Substitutions in a nanobody against an MmcB family DNA repair protein

The target is an MmcB family DNA repair protein from Rhodobacterales.

Target sequence: MNNLSLKLQAGQLLARGVCRHLLTHNFTSLEEFTPERGKRVDVMAIGPKGEIWVIECKSGREDFRSDHKWRGYLEWCNRFFWAVDDMFPLELLPEDTGLIIADSYGAEVV

Starting nanobody, numbered sequentially along the chain: QVQLVETGGGLVQPGGSLRLSCTASGFTSKYILMTWYRQAPGKQRELVAVISIPSGDTNYTDSVRGRFTISRDNTKNMVYLQMNSLKPEDTAVYYCNVALDDSWGQGTQVTVSS

Computed backbone of the complex, before any changes:
């Protein structure tokens, strides 16, 4: 079994729920967008007033620990969020970042 | 303060094409994403397309994907929106914007009518 494939599928399902939620708030969500070389964001959401949200979807402890590039995304957005499911160990997340709890069907901004 | 000038709008029949241009000036800091928005009467302004100036990566709202193309000419500080296969629901004022910038121009009117 390919563990990388399973992690990508889980992250894609989180992104789906985030994008569905943000659409109801008139955001346009761009999945896997590359604002500069070496910086591909899971979801960049652009609002009607020019708001830019970057959302990084994390499926588990190892997925979070292996992400060493996320601080570079902070220059590209008004708000930065982690999107995780309700089983994710929230204590791993940095304090001054946003949080979205999501599944494949929707999301809640905390 | 960024200054934005949109041109190229007009009246066109369904199925027609227009090319919008955006001239941006007054940059005092790094700008990264150039966008096109549109706003129809009585509706909220919505994103149409985005291009990253450093990477050249682009994206589109679903209603225009495959019909509109955003592009750039960095030597002229120009961004374009090529609009093909235009439909009446594309009728709106179109605005360009630099992401994270709160300045907006007057826009350019696009009217698609049979």
């Amino acid at each position: 079994m390919n563990n990388l494939s399973l992690k990508l599928q889980a992250g894609q399902l989180l992104a789906r729920g985030v994008c569905r939620h943000l659409l109801t708030h008139n955001f346009t969500s761009l999945e896997e967008f590359t604002p500069e070389r070496g910086k591909r964001v899971d979801v960049m959401a652009i609002g009607p007033k020019g708001e830019i949200w970057v959302i990084e979807c994390k499926s588990g402890r190892e997925d979070f620990r292996s992400d060493h590039k996320w601080r570079g995304y902070l220059e590209w957005c008004n708000r930065f969020f982690w999107a995780v499911d309700d089983m994710f160990p929230l204590e791993l997340l940095p304090e001054d970042t946003g949080l979205i709890i999501a599944d494949s069907y929707g999301a809640e901004v905390v | 303060q960024v200054q934005l000038v949109e041109t190229g709008g007009g009246l066109v029949q369904p199925g027609g094409s227009l090319r919008l241009s955006c001239t941006a000036s007054g940059f005092t800091s790094k700008y990264i994403l150039m966008t096109w928005y549109r706003q129809a009467p009585g509706k909220q302004r919505e994103l149409v397309a985005v291009i990253s100036i450093p990477s050249g990566d682009t994206n589109y709202t679903d209603s225009v994907r495959g019909r509109f193309t955003i592009s750039r000419d960095n030597t002229k500080n120009m961004v374009y929106l090529q609009m093909n296969s235009l439909k009446p629901e594309d009728t709106a004022v179109y605005y360009c914007n630099v992401a994270l910038d709160d300045s907006w121009g007057q826009g350019t009117q696009v009217t698609v009518s049979s």

All structures and binding effects described here are predicted by computation, not measured in a laboratory.

The first design makes S55R in the binder's CDR2, where serine hydrogen-bonds to the backbone of target T34 and rests against target E36. Variant S55R is predicted to be affinity-lowering. Arginine bonds to the backbone of target E32 instead, and binder D57 also loses its bond to target T34. The long side chain probably cannot serve this short-range contact.

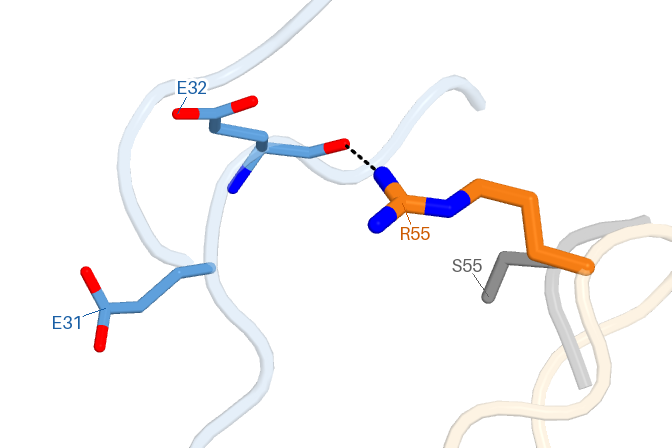
S55R near target E31 and E32, with the earlier binder overlaid on the new pose, the old side chain gray, the new one orange and target residues blue. Here and below, any dashes link polar atoms that lie close in one sampled model; the text counts only contacts that most of the models share.

The next design combines P54V and D57R in CDR2 with L100M in CDR3. On the target, the proline touches W76, the aspartate F33 and T34, and the leucine I52, C77 and N78. Here is the prediction: binding is sharply down. The binder shifts, with valine meeting target E36, arginine bonding to the backbone of target E31 and E32, and methionine lying on target I52, W76 and C77. Lost backbone bonds to target T34 and P35 may explain the drop.

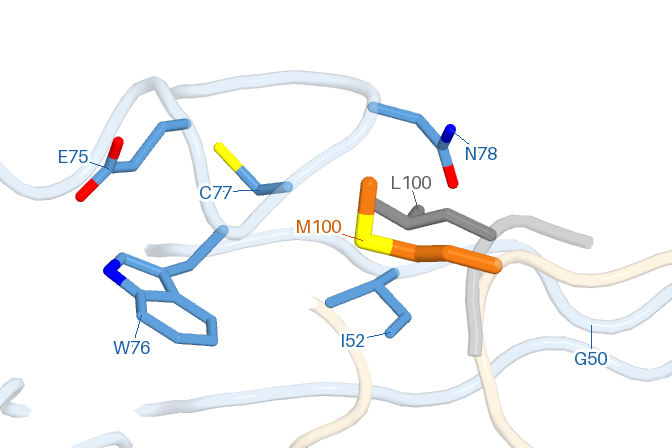
L100M among target I52, W76, C77 and N78.

S55T, D57E and N59Y all fall in CDR2. The serine and aspartate bond to the backbone of target T34, and the asparagine lies against target L30 and F33. Against the target, this variant is predicted to perform better than the starting template. Threonine and glutamate preserve the backbone bonds, threonine adds packing on target T34, and tyrosine covers target T28 and L30. Added surface with intact hydrogen bonds plausibly helps, though the credit is shared. This design becomes the template.

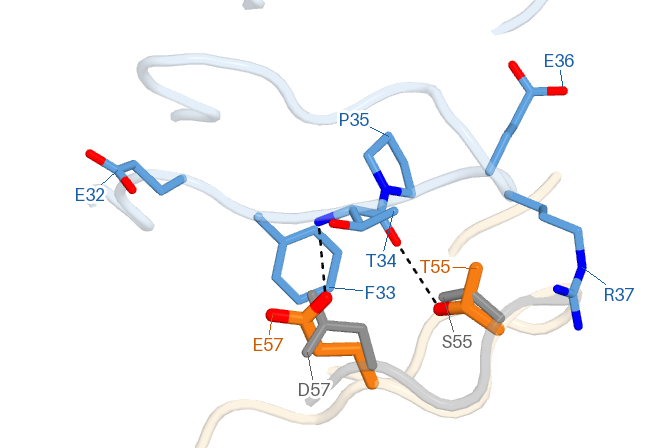
S55T and D57E beside target F33, T34, P35 and E36.

K30G, S52L and A99F span all three CDRs. The lysine only grazes target E75 and W76, the serine sits on target F33 and P35 and bonds to the P35 backbone, and the alanine touches target I52. The variant is predicted to be strongly affinity-lowering. No reliable pose emerges, so contacts cannot explain it, although leucine necessarily lacks serine's hydrogen-bonding hydroxyl.

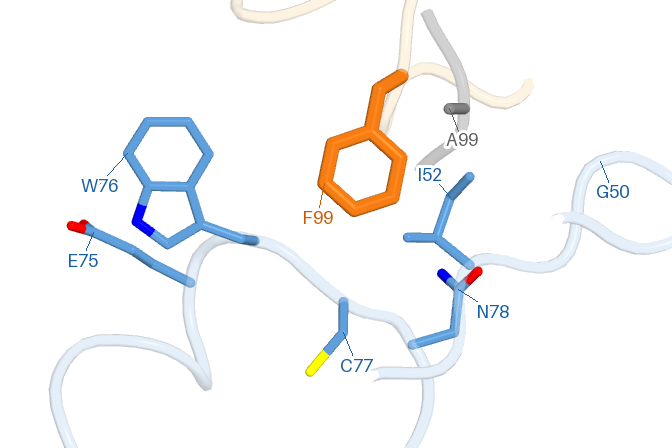
A99F near target I52, W76 and C77.

D101S replaces a CDR3 aspartate that just brushes target K49. The computed call for D101S is that binding is up. Serine makes no lasting target contact, but binder L33 regains contact with target W76 and binder W104 meets target G50, while binder A99 leaves target I52. The benefit seems indirect, perhaps through how the loop settles. D101S joins the template.

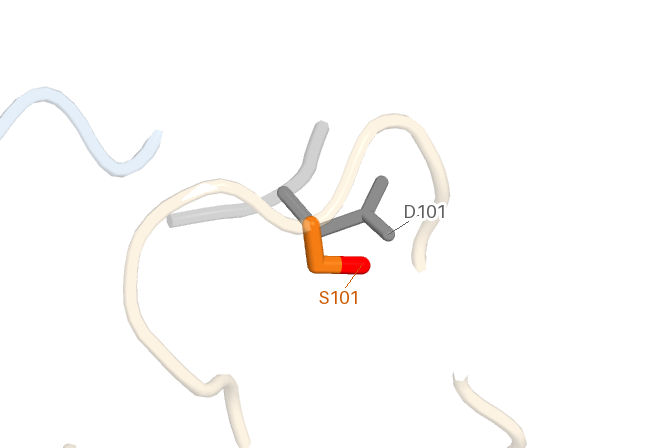
D101S, with no target residue near enough to draw.

Next come S29H and L33Y in CDR1, with E57K in CDR2. The serine is at the edge of target E75, the leucine nestles among target F33, M44, I52 and W76, and the glutamate bonds to the backbone of target T34. This variant is expected to perform far worse than the template. Its pose is too uncertain to interpret, but crowding at binder position 33 and charge reversal at 57 are both candidates.

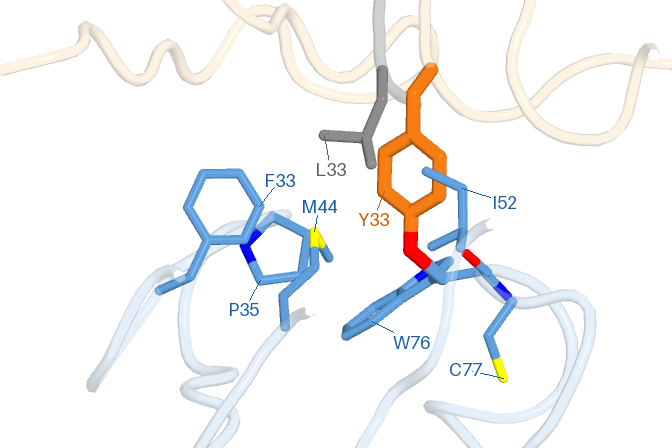
L33Y among target F33, M44, I52 and W76.

L33W alone enlarges the same leucine in its hydrophobic patch. Variant L33W is predicted to lower affinity greatly. Tryptophan keeps target M44, I52 and W76 and trades target F33 for P35, but binder K30 loses the salt bridges to target E36 and E75 that it makes in the current template. The large ring probably displaces CDR1: a hydrophobic site still has a size limit.

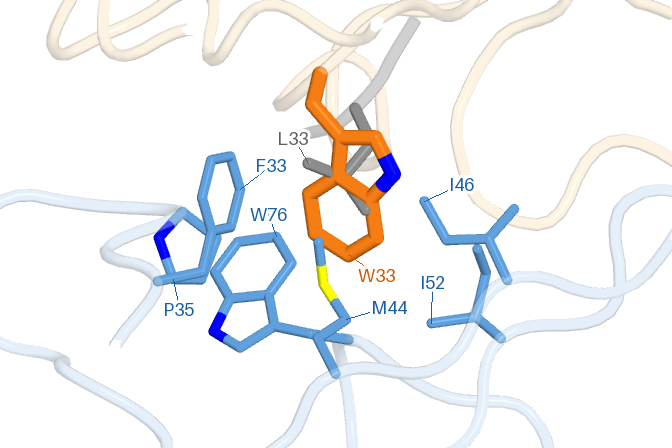
L33W among target F33, P35, M44, I52 and W76.

The following design pairs Y59L in CDR2 with A99K and L100H in CDR3. The tyrosine covers target T28 and L30, the alanine now touches target W76, and the leucine lies on target W76, C77 and N78. The prediction here is that binding falls steeply. The new leucine adds target I46, lysine reaches target C77, and histidine bonds to the backbone of target E75 and W76. However, binder K30 loses target E75, and framework Y37 loses target G47 and P48. The new contacts apparently come at the expense of better ones.

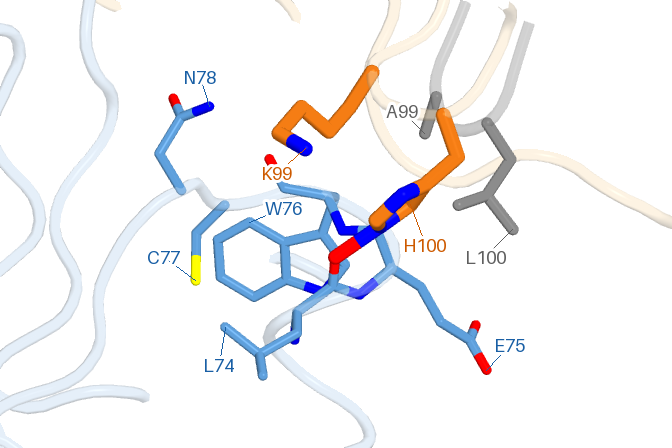
L100H and A99K near target E75, W76 and C77, with the earlier binder overlaid on the new pose.

L33R in CDR1 comes with S52G and T58N in CDR2. The leucine fills the patch around target M44, the serine bonds to the backbone of target P35, and the threonine skims target F33. Against the target, the variant is modelled as far weaker than the template. It has no dependable pose. Burying a charge and deleting a hydroxyl could each be costly.

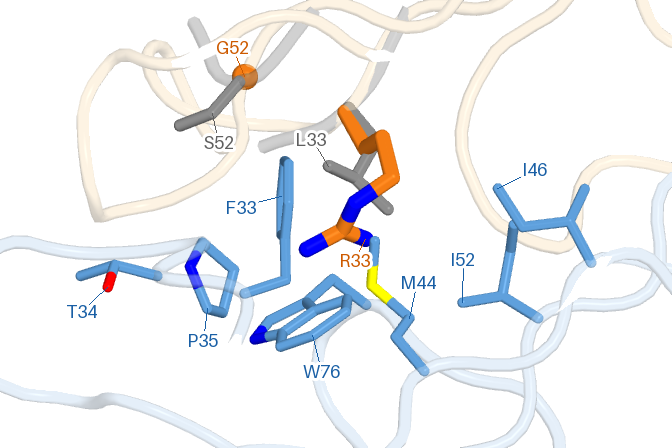
L33R and S52G near target F33, P35 and M44, with the variant placed on the earlier design's pose.

K30R and I32G in CDR1 accompany E57Y in CDR2. The lysine pairs with target E36 and E75, the isoleucine contacts target P35, E36 and W76, and the glutamate touches target F33 and bonds to the T34 backbone. This combination is predicted to be strongly affinity-lowering. Arginine and glycine hardly reach the target, and tyrosine keeps only target F33. Salt bridges, packing and a hydrogen bond vanish together, so no single cause stands out.

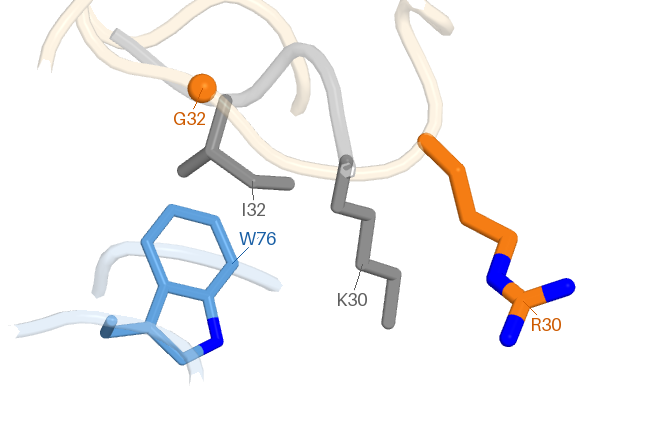
K30R and I32G near target W76, with the earlier binder overlaid on the new pose.

T55K replaces the CDR2 threonine that bonds to the backbone of target T34 and packs against target T34 and E36. Here is the computed call for T55K: binding is down. Lysine still touches target T34, and its backbone bonds to target P35, but the T34 bond and binder K30's salt bridges disappear. As with arginine, a long cation seems a poor replacement for a short hydroxyl, despite the nearby acid.

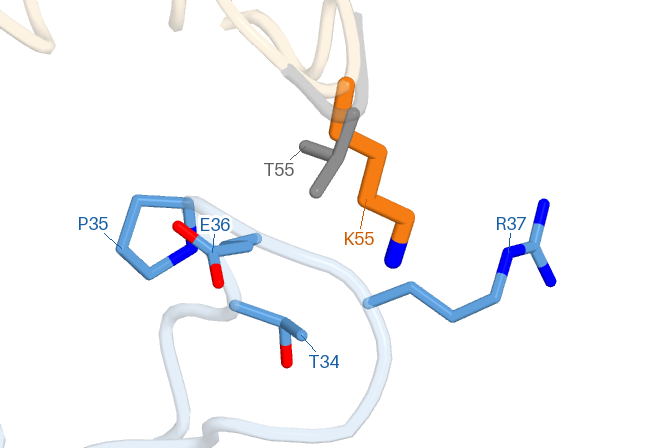
T55K beside target T34, P35, E36 and R37.

T55S returns that threonine, seated on target T34 and E36, to serine. The T55S variant is predicted to perform worse than the template. The hydrogen bond survives, but packing on target T34 goes, as do binder K30's salt bridges. This isolated reversal suggests that threonine's methyl group contributes by steadying the loop.

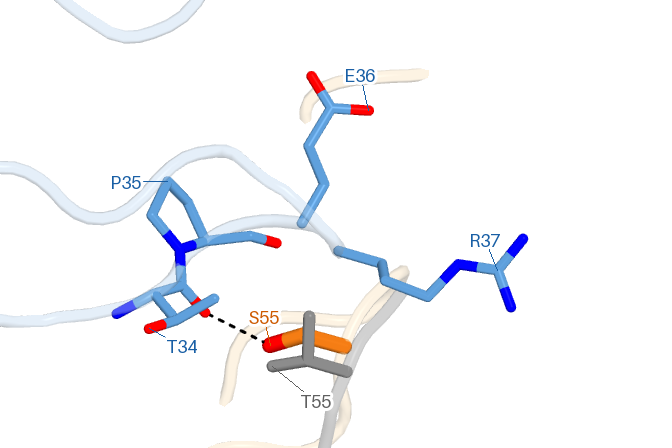
T55S beside target T34, P35, E36 and R37.

V50T changes a CDR2 valine that rests on target I46. Variant V50T is predicted to be affinity-lowering. Threonine keeps that contact, while binder L33 loses target W76 and binder I32 loses target E36. The two side chains are similar in shape, so the likely cost is placing a hydroxyl against a nonpolar surface.

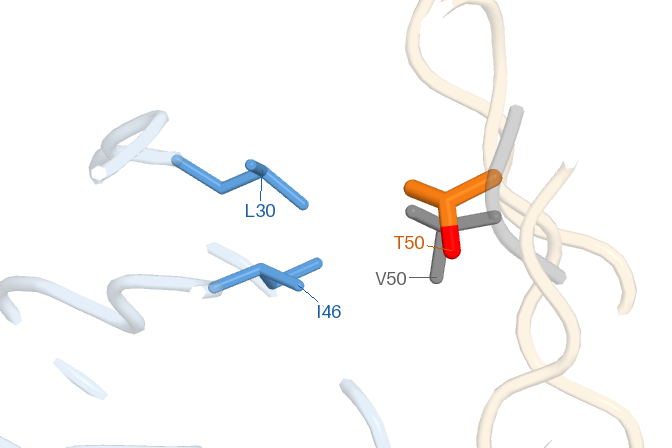
V50T beside target L30 and I46.

S52R alters the CDR2 serine that sits on target F33 and P35 and bonds to the P35 backbone. For S52R, predicted binding is sharply down. No trustworthy pose is found. Together with the designs carrying leucine or glycine here, this suggests a tight site that needs a small hydrogen-bonding side chain.

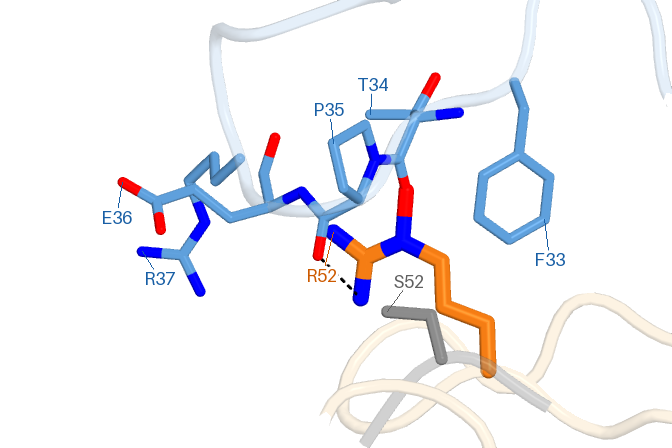
S52R near target F33, T34 and P35.

L100Q replaces the CDR3 leucine lying on target W76, C77 and N78. Against the target, the L100Q variant is predicted to perform on par with the template, which stays unchanged. Glutamine only brushes target E75 and W76, while binder S29 gains a bond to the backbone of target E75 and the backbone of binder A99 bonds to target N78. Leucine's packing appears replaceable.

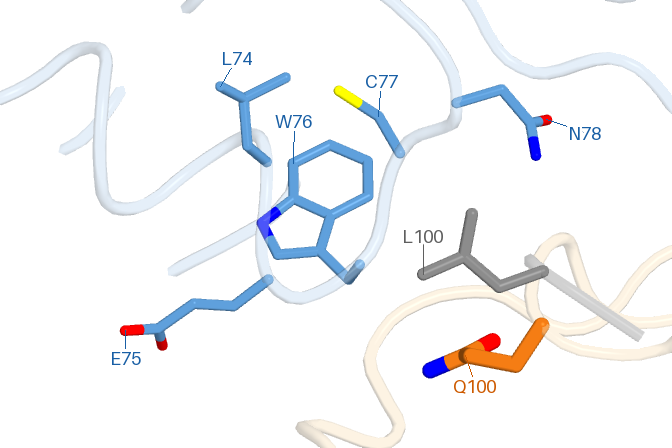
L100Q near target E75, W76, C77 and N78.

I32Y in CDR1 is combined with A99I and L100M in CDR3. The isoleucine contacts target P35, E36 and W76, the alanine target W76, and the leucine target W76 through N78. The variant is predicted to be strongly affinity-lowering. Methionine keeps leucine's contacts and the new isoleucine adds target I52, but tyrosine makes only glancing contact with target W76, and binder K30 loses target E75. A disturbed CDR1 is a plausible, unisolated cause.

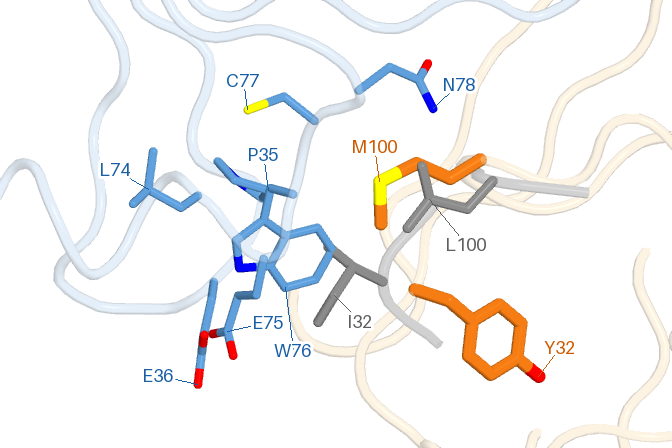
L100M and I32Y near target P35, E36, W76 and N78.

K30R in CDR1 is now joined by P54R and Y59N in CDR2. The lysine bridges target E36 and E75, the proline skims target P35, and the tyrosine covers target T28 and L30. The computed call is that binding drops steeply. Binder R54 forms a salt bridge with target E36, but R30 forms none, and asparagine keeps only target L30. In both designs carrying K30R, preserving the charge does not preserve the pairing.

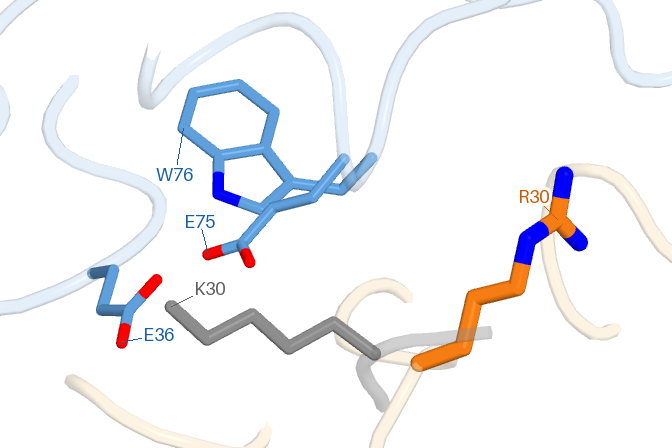
K30R near target E36, E75 and W76.

L33I in CDR1 comes with A99G and L100G in CDR3. Binder L33 contacts target F33, M44, I52 and W76, while the two CDR3 residues share target W76, with L100 extending to target C77 and N78. This variant is predicted to perform better than the template. Isoleucine packs on target P35, M44 and W76. Binder G99 makes little contact, but the backbone of G100 bonds to target N78 and to the backbone of target G50. Glycines may let the main chain approach more closely, though no substitution is tested alone. All three enter the template.

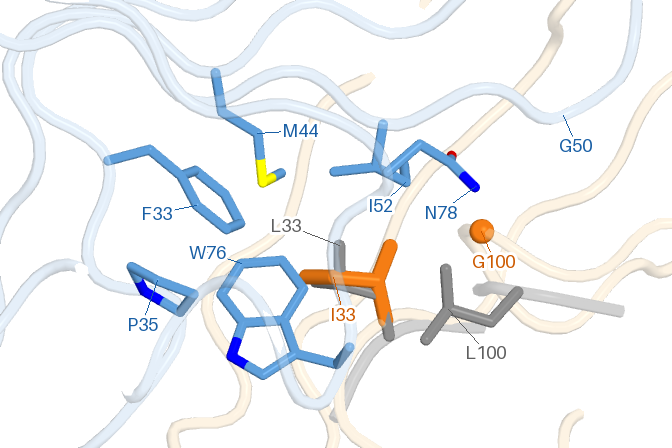
L33I and L100G among target P35, M44, G50, W76 and N78.

G99L adds a side chain to CDR3 where glycine lightly touches target G50, I52 and W76. Variant G99L is predicted to be affinity-lowering. Leucine only grazes target I52 and W76, and the contacts offer no clear explanation. It may restrict the loop without adding useful packing.

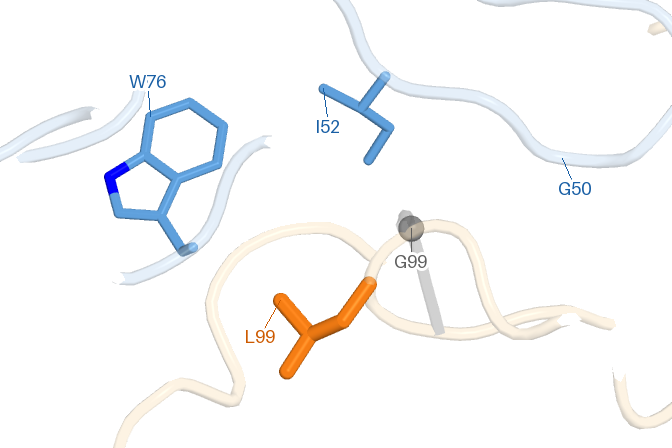
G99L near target G50, I52 and W76.

The best design carries L33I, S55T, D57E, N59Y, A99G, L100G and D101S. It has a confidently modelled interface and is predicted to bind far better than the starting nanobody.

Final sequence: QVQLVETGGGLVQPGGSLRLSCTASGFTSKYIIMTWYRQAPGKQRELVAVISIPTGETYYTDSVRGRFTISRDNTKNMVYLQMNSLKPEDTAVYYCNVGGSDSWGQGTQVTVSS

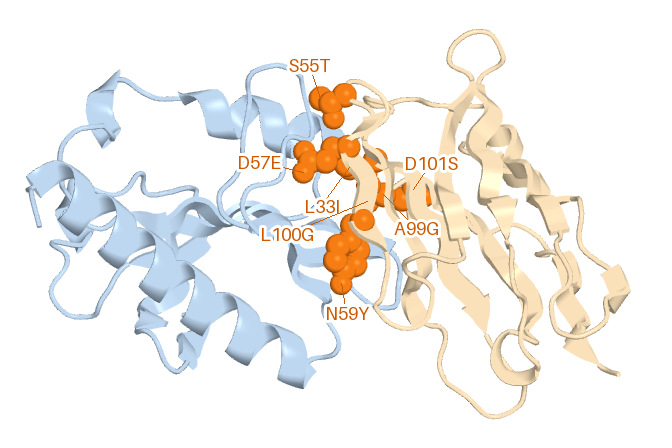
The final complex, with the target pale blue, the binder pale orange and side chains that differ from the start as orange spheres.

The predictions favor a binder that hydrogen-bonds to the backbone of target T34 and P35, using serine at binder position 52, threonine at 55 and an acidic residue at 57. They favor medium-sized aliphatic side chains at binder positions 32 and 33 against target P35, M44 and W76, with binder K30 pairing with target E36 and E75. Binder L47, V50 and Y59 cover target T28, L30 and I46, while framework Y37 bonds to the backbone of target G47 and G50. In CDR3, the favored arrangement is glycines at 99 and 100, whose main chain approaches target G50 and N78, followed by serine at 101.

The predictions disfavor tryptophan at binder position 33, long cations at 52 or 55, a polar replacement at 50 and bulk at 99. Less certainly, because they appear only in combinations, they also disfavor replacing binder K30 or I32, or putting a positive charge at 57.